The target is a Ref family recombination enhancement nuclease from Gammaproteobacteria, possibly a single domain of it. The site is formed by helices and adjoining loops, where hydrophobic side chains lie among charged ones. The binder is a nanobody, numbered sequentially rather than by an antibody scheme. All structures and binding effects described here are computed, not measured.

Target sequence: MSRKQKTKTEKQHLADVAELGCIACRMDGFIEFGECQATPHHITTGKGMGEMRSDFETIPLCYEHHQGKTISVHGTPEKFRMTFGKETDLLELTKQDLKELRAQKIGG

Starting nanobody: DVQLQASGGGSVQAGGSLRLSCVASQNLAFFEFIGWYRQVPGSQRERVALITKVFPLYAGSVEGRFTISRDNAKNSIYLQMNNLKPEDSAVYYCRALGLRVYWGQGTQVTVSS

Modelled complex:
Amino acid sequence: MSRKQKTKTEKQHLADVAELGCIACRMDGFIEFGECQATPHHITTGKGMGEMRSDFETIPLCYEHHQGKTISVHGTPEKFRMTFGKETDLLELTKQDLKELRAQKIGG
Amino acid sequence: DVQLQASGGGSVQAGGSLRLSCVASQNLAFFEFIGWYRQVPGSQRERVALITKVFPLYAGSVEGRFTISRDNAKNSIYLQMNNLKPEDSAVYYCRALGLRVYWGQGTQVTVSS
């Protein structure tokens, strides 16, 4: 499998997304900010044939919510959508979180 | 410092209604998620309802019966609980996530058969 080389900006974006922590875990309740390690999940909702996935269209998910068997985007996509909302809605929330995270870093 | 104050609990008969209120000491716009959780003794707290800047979410067991809403001018969120069942009896907590997780104190809801 071949992947495009990532720019410095793309690498920083993915790192920022991961820093937010799993959005599904935070919605579920008992996770303080930063406690649930996450990796960026490239959203797939609404992509047409041949569309390239973008590192800028990622949401933070832990392993369980990314690929687990109970409720995850890959294992149980319809249950995930019903429980946590659409990927596009979660992406909008992630973009708002990134804006706030980046503003805090500039201020600090 | 963030403080959350929950109120509105009480005792009702099955089929009745209650409205919970949670007042925050901060503007609600500072929080990504604000919602209601409940706990029966000996169990973990579970999510009942959550309101985001984009959409609300509900636990399957309360969907269609409970409605979460917010009033930004009063820094408040509400949980309207209709058609209450004995299984809804629990201590209800409000929770907000901003820079960290903030919990309010509990308010008891008791639903009799």
């Amino acid at each position: 499998m071949s992947r495009k080389q990532k720019t410095k900006t793309e690498k920083q974006h993915l790192a920022d997304v991961a820093e937010l922590g799993c959005i599904a875990c935070r919605m579920d309740g008992f996770i303080e900010f930063g406690e649930c390690q996450a990796t960026p999940h490239h959203i797939t909702t609404g992509k047409g044939m041949g569309e390239m996935r973008s590192d800028f269209e990622t949401i933070p998910l832990c392993y369980e919510h990314h690929q687990g068997k109970t409720i995850s985007v890959h294992g149980t996509p319809e249950k995930f959508r019903m429980t946590f909302g659409k990927e596009t809605d979660l992406l909008e929330l992630t973009k708002q979180d990134l804006k706030e995270l980046r503003a805090q870093k500039i201020g600090g | 410092d963030v403080q959350l104050q929950a109120s509105g609990g009480g005792s009702v008969q099955a089929g009745g209604s209650l409205r919970l209120s949670c007042v925050a000491s901060q503007n609600l716009a500072f929080f990504e998620f604000i919602g209601w959780y409940r706990q029966v003794p000996g169990s973990q707290r579970e999510r009942v309802a959550l309101i985001t800047k984009v959409f609300p979410l509900y636990a399957g067991s309360v969907e269609g019966r409970f409605t979460i809403s917010r009033d930004n001018a009063k820094n408040s969120i509400y949980l309207q609980m209709n058609n209450l069942k004995p299984e809804d009896s629990a201590v209800y907590y409000c929770r907000a996530l901003g820079l960290r997780v903030y919990w309010g104190q509990g308010t008891q809801v008791t639903v009799s058969s």

Each trial is compared with the reference, the best design so far, which is initially the starting nanobody. Replacements are always in the binder.

Trial 1 makes p.Thr52Trp + p.Lys53His in CDR2, where Thr52 packs against target Leu93 and Lys53 forms a salt bridge with target Glu100. The variant is predicted to bind much more weakly, and no reliable bound structure emerges. Tryptophan may be too bulky, and histidine is a shorter, mostly uncharged stand-in for lysine, but the two effects cannot be separated.

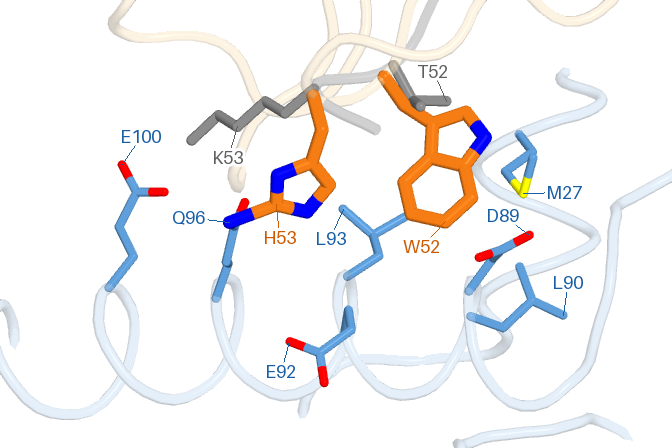
The p.Thr52Trp + p.Lys53His replacements near target Leu93 and Glu100, with old side chains in gray, new ones in orange and target residues in blue. Throughout, dashed lines are the polar contacts of just the one model drawn; the text counts only contacts that most of the models share.

Trial 2 tests p.Val54Pro. This CDR2 valine rests against Asp89, Glu92 and Leu93 of the target. The replacement is predicted to impair binding, and the binder's placement becomes uncertain. Proline restricts the backbone and removes an amide hydrogen, so it may distort the loop.

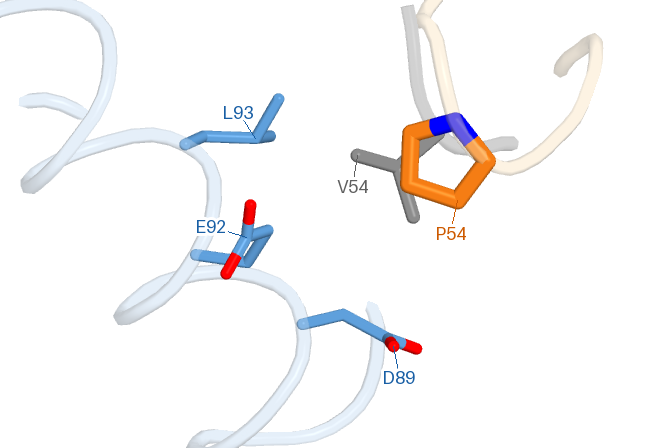
The p.Val54Pro replacement beside target Asp89, Glu92 and Leu93.

In trial 3, p.Leu50Ser changes a CDR2 residue that packs against target Met27. The binder is predicted to bind more weakly, again without a dependable model of the complex. A small, polar serine probably cannot cover the hydrophobic methionine as leucine does.

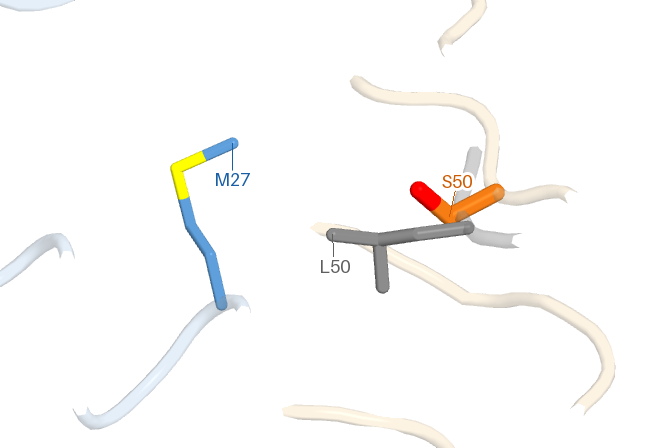
The p.Leu50Ser replacement beside target Met27.

Trial 4 moves to CDR3 with p.Leu97Asn + p.Leu99Phe. Leu97 lies against target Arg26, while Leu99 only grazes target Gln104. Together the replacements are predicted to improve binding, and the variant becomes the reference. Asn97 hydrogen-bonds to the backbone of Arg26, Phe99 packs against Gln104, and binder Arg95 gains a hydrogen bond to the backbone of target Met27. Satisfying exposed backbone groups may help, although this trial alone cannot apportion the credit.

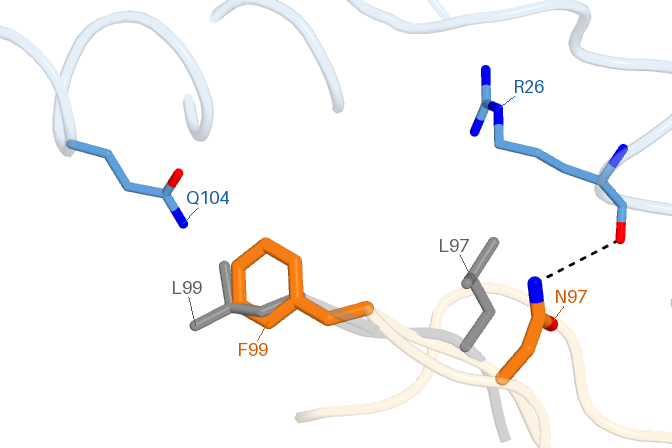
The p.Leu97Asn + p.Leu99Phe replacements with target Arg26 and Gln104.

Trial 5 introduces p.Glu32Leu + p.Phe33Gln in CDR1. Binder Glu32 forms a salt bridge with target Arg26 but also sits near the like charge of target Asp97. Binder Phe33 packs against target Arg26, Met27 and Leu93. The pair is predicted to impair binding. Leu32 takes over those three packing partners, while Gln33 scarcely reaches Arg26 and Met27, and binder Leu50 loses contact with Met27. The leucine apparently does not make up for losing both a salt bridge and an aromatic ring.

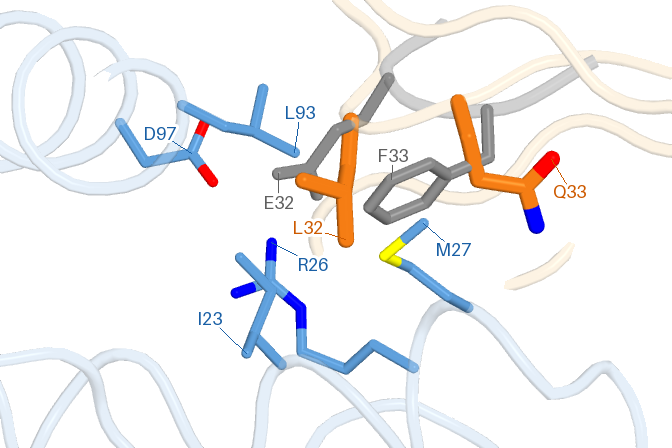
The p.Glu32Leu + p.Phe33Gln replacements near target Arg26, Met27, Leu93 and Asp97.

Trial 6 makes the single replacement p.Glu32Asn, at the same glutamate between target Arg26 and Asp97. This variant is predicted to bind more weakly. Asn32 turns the likely repulsion with Asp97 into a hydrogen bond but gives up the salt bridge to Arg26. In this setting the salt bridge seems to be worth more.

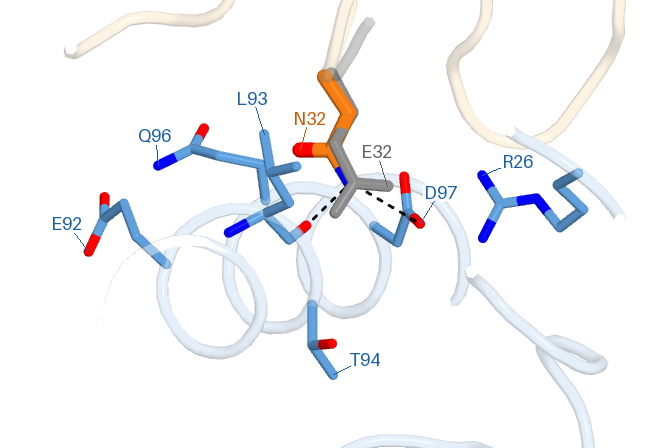
The p.Glu32Asn replacement near target Arg26 and Asp97, with the old binder laid onto the new pose.

Trial 7 combines p.Phe55Leu + p.Phe99Thr. In the reference, Phe55 of CDR2 contacts target Met27, Asp89 and Leu93, and Phe99 contacts target Gln104. The combination is predicted to impair binding and yields no trustworthy structure. Both replacements remove an aromatic ring, so lost packing at either position could be responsible.

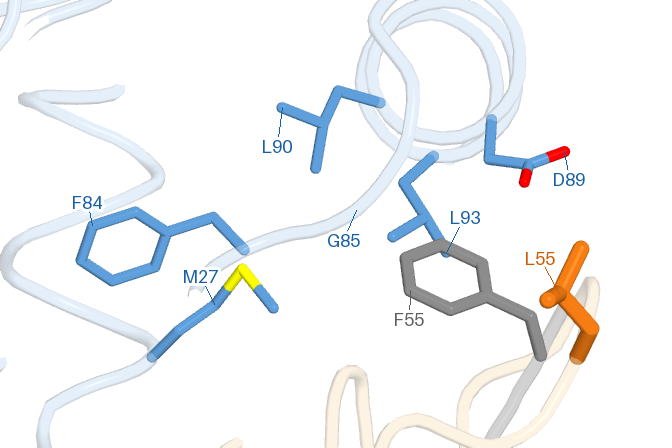
The p.Phe55Leu replacement near target Met27, Asp89 and Leu93.

In trial 8, p.Thr52His + p.Asn97Tyr alters the threonine on target Leu93 and the asparagine bonded to the backbone of target Arg26. The result is predicted to bind far more weakly, with no well-defined position on the target. Both new side chains are larger and could crowd the interface. This is the second large loss involving a ring at position 52, which suggests limited room there, though neither trial isolates it.

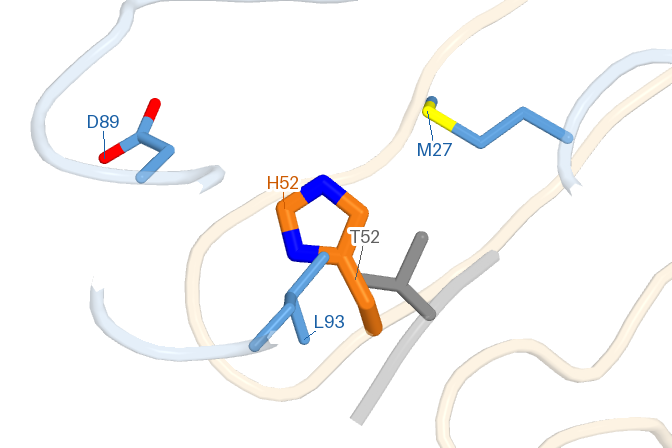
The p.Thr52His replacement near target Met27, Asp89 and Leu93.

Trial 9 tests p.Leu57Tyr at a CDR2 position that packs against target Phe84. It is predicted to impair binding severely, and the complex cannot be modelled with confidence. An aromatic neighbour does not guarantee a place for another ring: tyrosine may be too long and rigid here, or its hydroxyl may lack a partner.

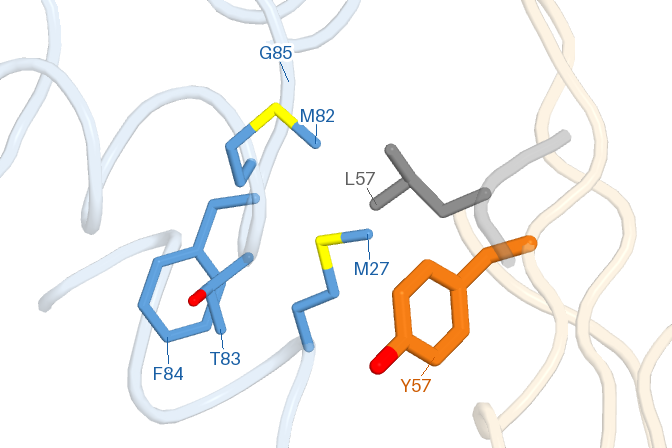
The p.Leu57Tyr replacement near target Met27, Thr83 and Phe84.

Trial 10 applies p.Glu32Gln + p.Thr52Ser to the glutamate paired with target Arg26 and the threonine touching target Leu93. The design is predicted to bind more weakly. Gln32 packs against and hydrogen-bonds to target Asp97, and Ser52 still touches Leu93, but binder Arg95 loses its bond to the backbone of target Met27. As in trial 6, the missing salt bridge is a plausible cost, although the smaller serine may also contribute.

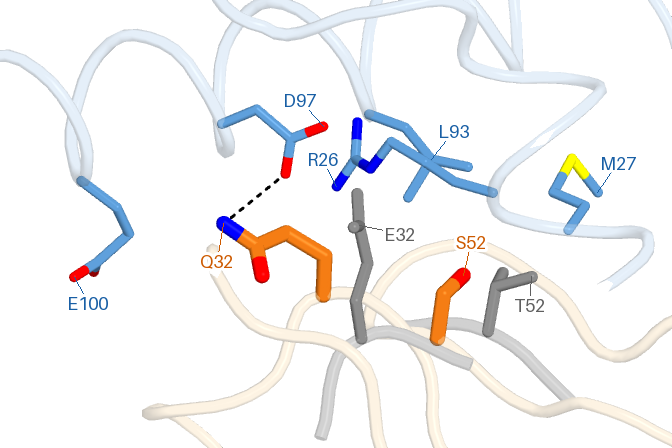
The p.Glu32Gln + p.Thr52Ser replacements near target Arg26, Leu93 and Asp97.

In trial 11, p.Phe55Lys replaces the ring that lies against target Met27, Asp89 and Leu93. This is predicted to impair binding, and no convincing bound arrangement is found. Lysine could in principle pair with Asp89, but a flexible, charged chain is probably a poor match for the methionine and leucine beside it.

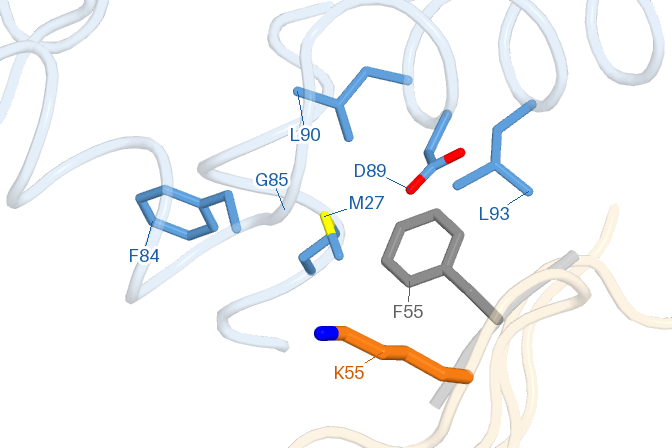
The p.Phe55Lys replacement near target Met27, Asp89 and Leu93.

Trial 12 examines p.Phe55Leu by itself, at the same ring on target Met27, Asp89 and Leu93. The variant is predicted to bind more weakly. Leu55 keeps only the Asp89 contact, and new packing elsewhere, of binder Tyr37 on target Gly29 and binder Phe99 on target Phe33, does not compensate. With both lysine and leucine falling short, the position appears to need the breadth of a ring as well as hydrophobicity.

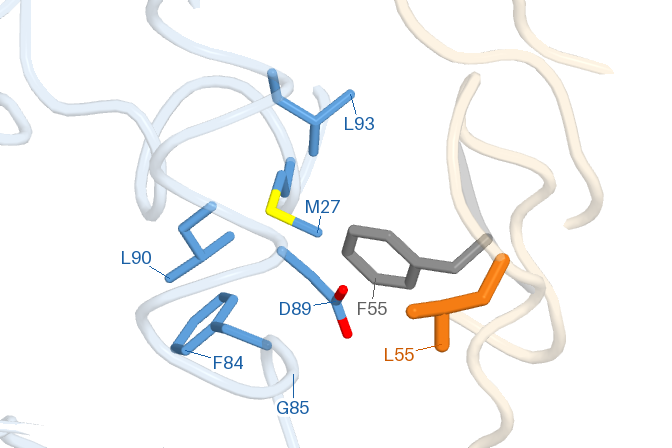
The p.Phe55Leu replacement near target Met27, Asp89, Leu90 and Leu93.

Trial 13 makes p.Phe99Leu, restoring the original residue where phenylalanine packs against target Gln104. The reversion is predicted to improve binding and gives the new reference. Leu99 only brushes target Ile31, so its contacts do not explain the gain. The comparison is still informative: this design differs from the start only by p.Leu97Asn, which therefore accounts for the predicted benefit in trial 4.

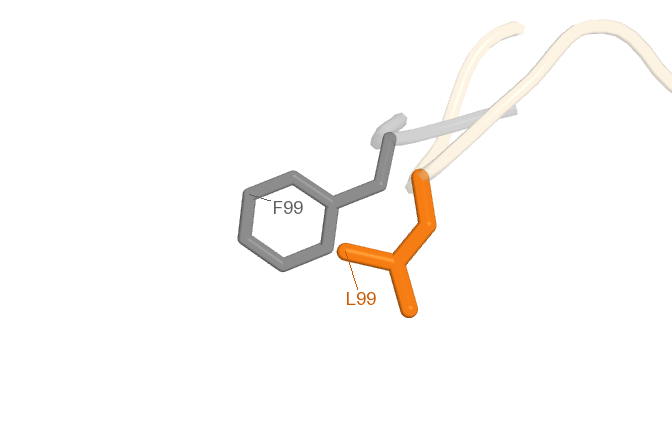
The p.Phe99Leu replacement, with the old binder laid onto the new pose and no target residue close enough to draw.

Trial 14 tests p.Val101Ser in CDR3, where the valine now packs against target Gly29 and Ile31. Binding is predicted to stay about the same, and the reference is retained. Ser101 hydrogen-bonds to the target's Glu32, and the framework gains packing, with binder Tyr37 on target Asp28 and binder Gln44 on target Phe30. Meanwhile binder Lys53 loses its salt bridge, and binder Phe33 and Phe55 lose contact with target Leu93 and Leu90, respectively. Gains and losses seem to cancel.

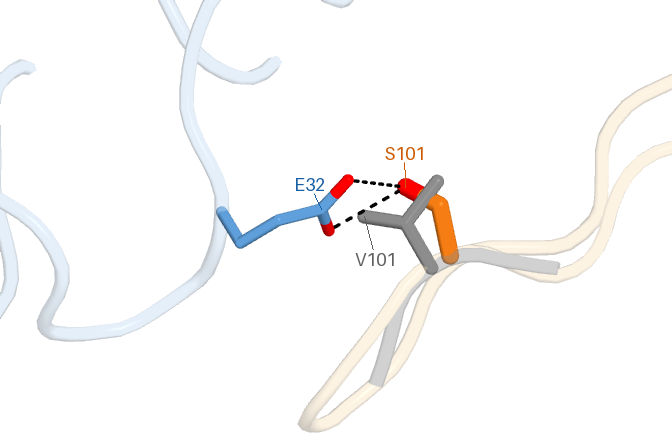
The p.Val101Ser replacement beside target Glu32, with the old binder laid onto the new pose.

Trial 15 joins p.Glu32Asn + p.Val101Ser, changing the glutamate between target Arg26 and Asp97 and the valine on target Gly29 and Ile31. The pair is predicted to bind more tightly and becomes the reference. The binder shifts on the target. Asn32 hydrogen-bonds to Asp97 and to the backbone of target Leu93, and packs against Leu93 and target Gln96. Ser101 hydrogen-bonds to target Glu32, while binder Arg95 forms a salt bridge with that glutamate and a hydrogen bond to the Arg26 backbone. Binder Lys53 loses its salt bridge, and binder Phe33 leaves Arg26 and Leu93.

Neither replacement helps singly, although p.Glu32Asn is tested alone only with Phe99 present. The shifted arrangement may offer enough new polar contacts to repay the lost salt bridges, showing how a replacement's value can depend on its surroundings.

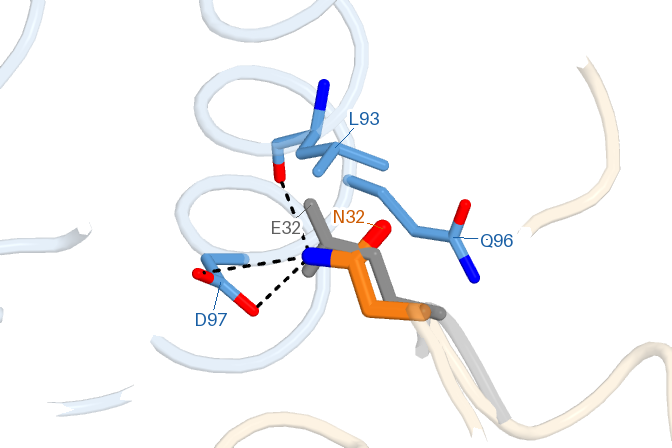
The p.Glu32Asn replacement near target Leu93, Gln96 and Asp97, with the old binder laid onto the new pose.

Trial 16 introduces p.Leu50Ile + p.Leu99Gly. Leu50 packs against target Met27. Since the shift, Leu99 packs against target Phe33, Asp97, Glu100 and Leu101 and makes backbone hydrogen bonds with target Arg26 and Glu100. These replacements are predicted to impair binding. Ile50 keeps the Met27 contact, but Gly99 makes only glancing contact with Phe33 and Glu100, and binder Asn32 loses its hold on target Leu93. Removing the well-packed leucine side chain is the likelier cause, though isoleucine is not tested separately.

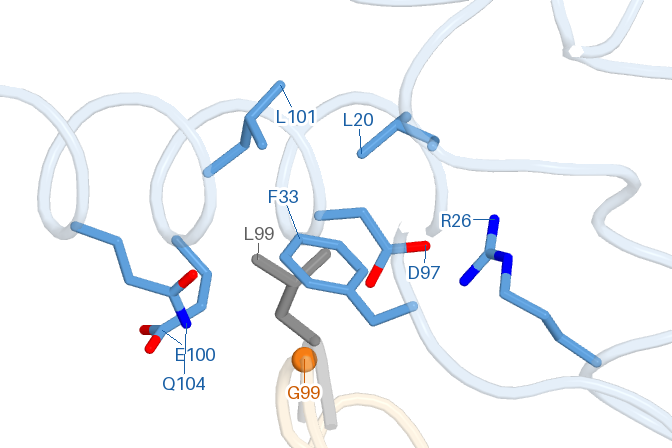
The p.Leu99Gly replacement near target Phe33, Asp97, Glu100 and Leu101.

Trial 17 makes p.Phe33Tyr in CDR1, where the phenylalanine now packs only against target Met27. The variant is predicted to bind more tightly and is carried forward. Tyr33 keeps that contact, adds packing against target Leu93 and Asp97, and hydrogen-bonds to Asp97. Binder Val54 regains target Asp89, Glu92 and Leu93, although Asn32 loses its Leu93 contacts and Leu99 its bond to Arg26. Tyrosine probably suits this boundary because its ring covers hydrophobic surface while its hydroxyl can reach a carboxylate.

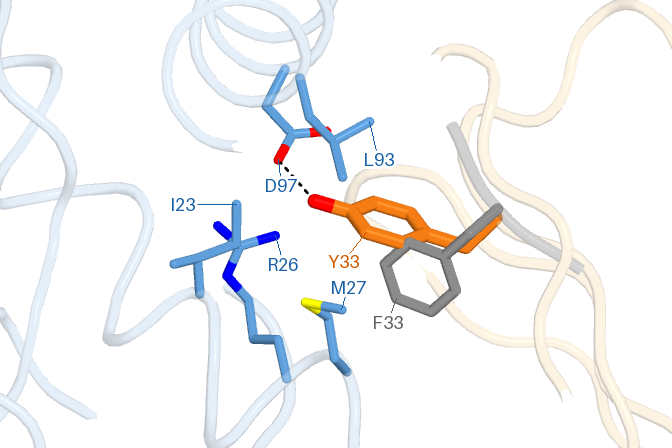
The p.Phe33Tyr replacement near target Met27, Leu93 and Asp97.

The best design overall carries p.Glu32Asn + p.Phe33Tyr + p.Leu97Asn + p.Val101Ser. It is predicted to bind much more tightly than the starting nanobody, and its interface is modelled with confidence.

Final nanobody: DVQLQASGGGSVQAGGSLRLSCVASQNLAFFNYIGWYRQVPGSQRERVALITKVFPLYAGSVEGRFTISRDNAKNSIYLQMNNLKPEDSAVYYCRANGLRSYWGQGTQVTVSS

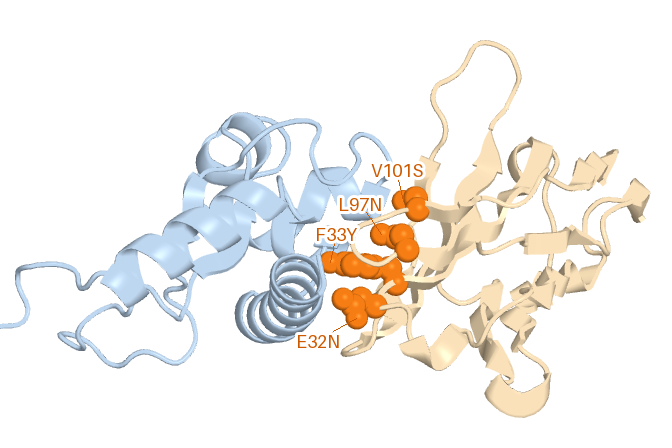
The whole final complex, with the target in pale blue, the binder in pale orange and side chains that differ from the start as orange spheres.

For this target, the predictions favor hydrophobic cover over Met27 and Leu93, extending toward Phe84. The binder supplies it with aromatic rings at positions 33 and 55, aliphatic side chains at Leu50, Val54 and Leu57, and a compact Thr52. Leu99 adds packing against target Phe33, Glu100 and Leu101.

Around this patch, the predictions favor hydrogen-bond donors and positive charges facing the target's acids. Binder Asn32 and Tyr33 meet Asp97, binder Arg95 and Ser101 meet target Glu32, and framework Arg47 pairs with target Asp28. Asparagine is also preferred to leucine at binder position 97, although its early hydrogen bond is absent from the final model.

The predictions argue against serine at binder position 50, proline at 54, leucine or lysine at 55, tyrosine at 57 and phenylalanine at 99. Rings at 52 and glycine at 99 are also suspect, on the weaker evidence of paired replacements. Removing the binder's acid at position 32 is favored only in the shifted arrangement, with Leu99 and Ser101 present.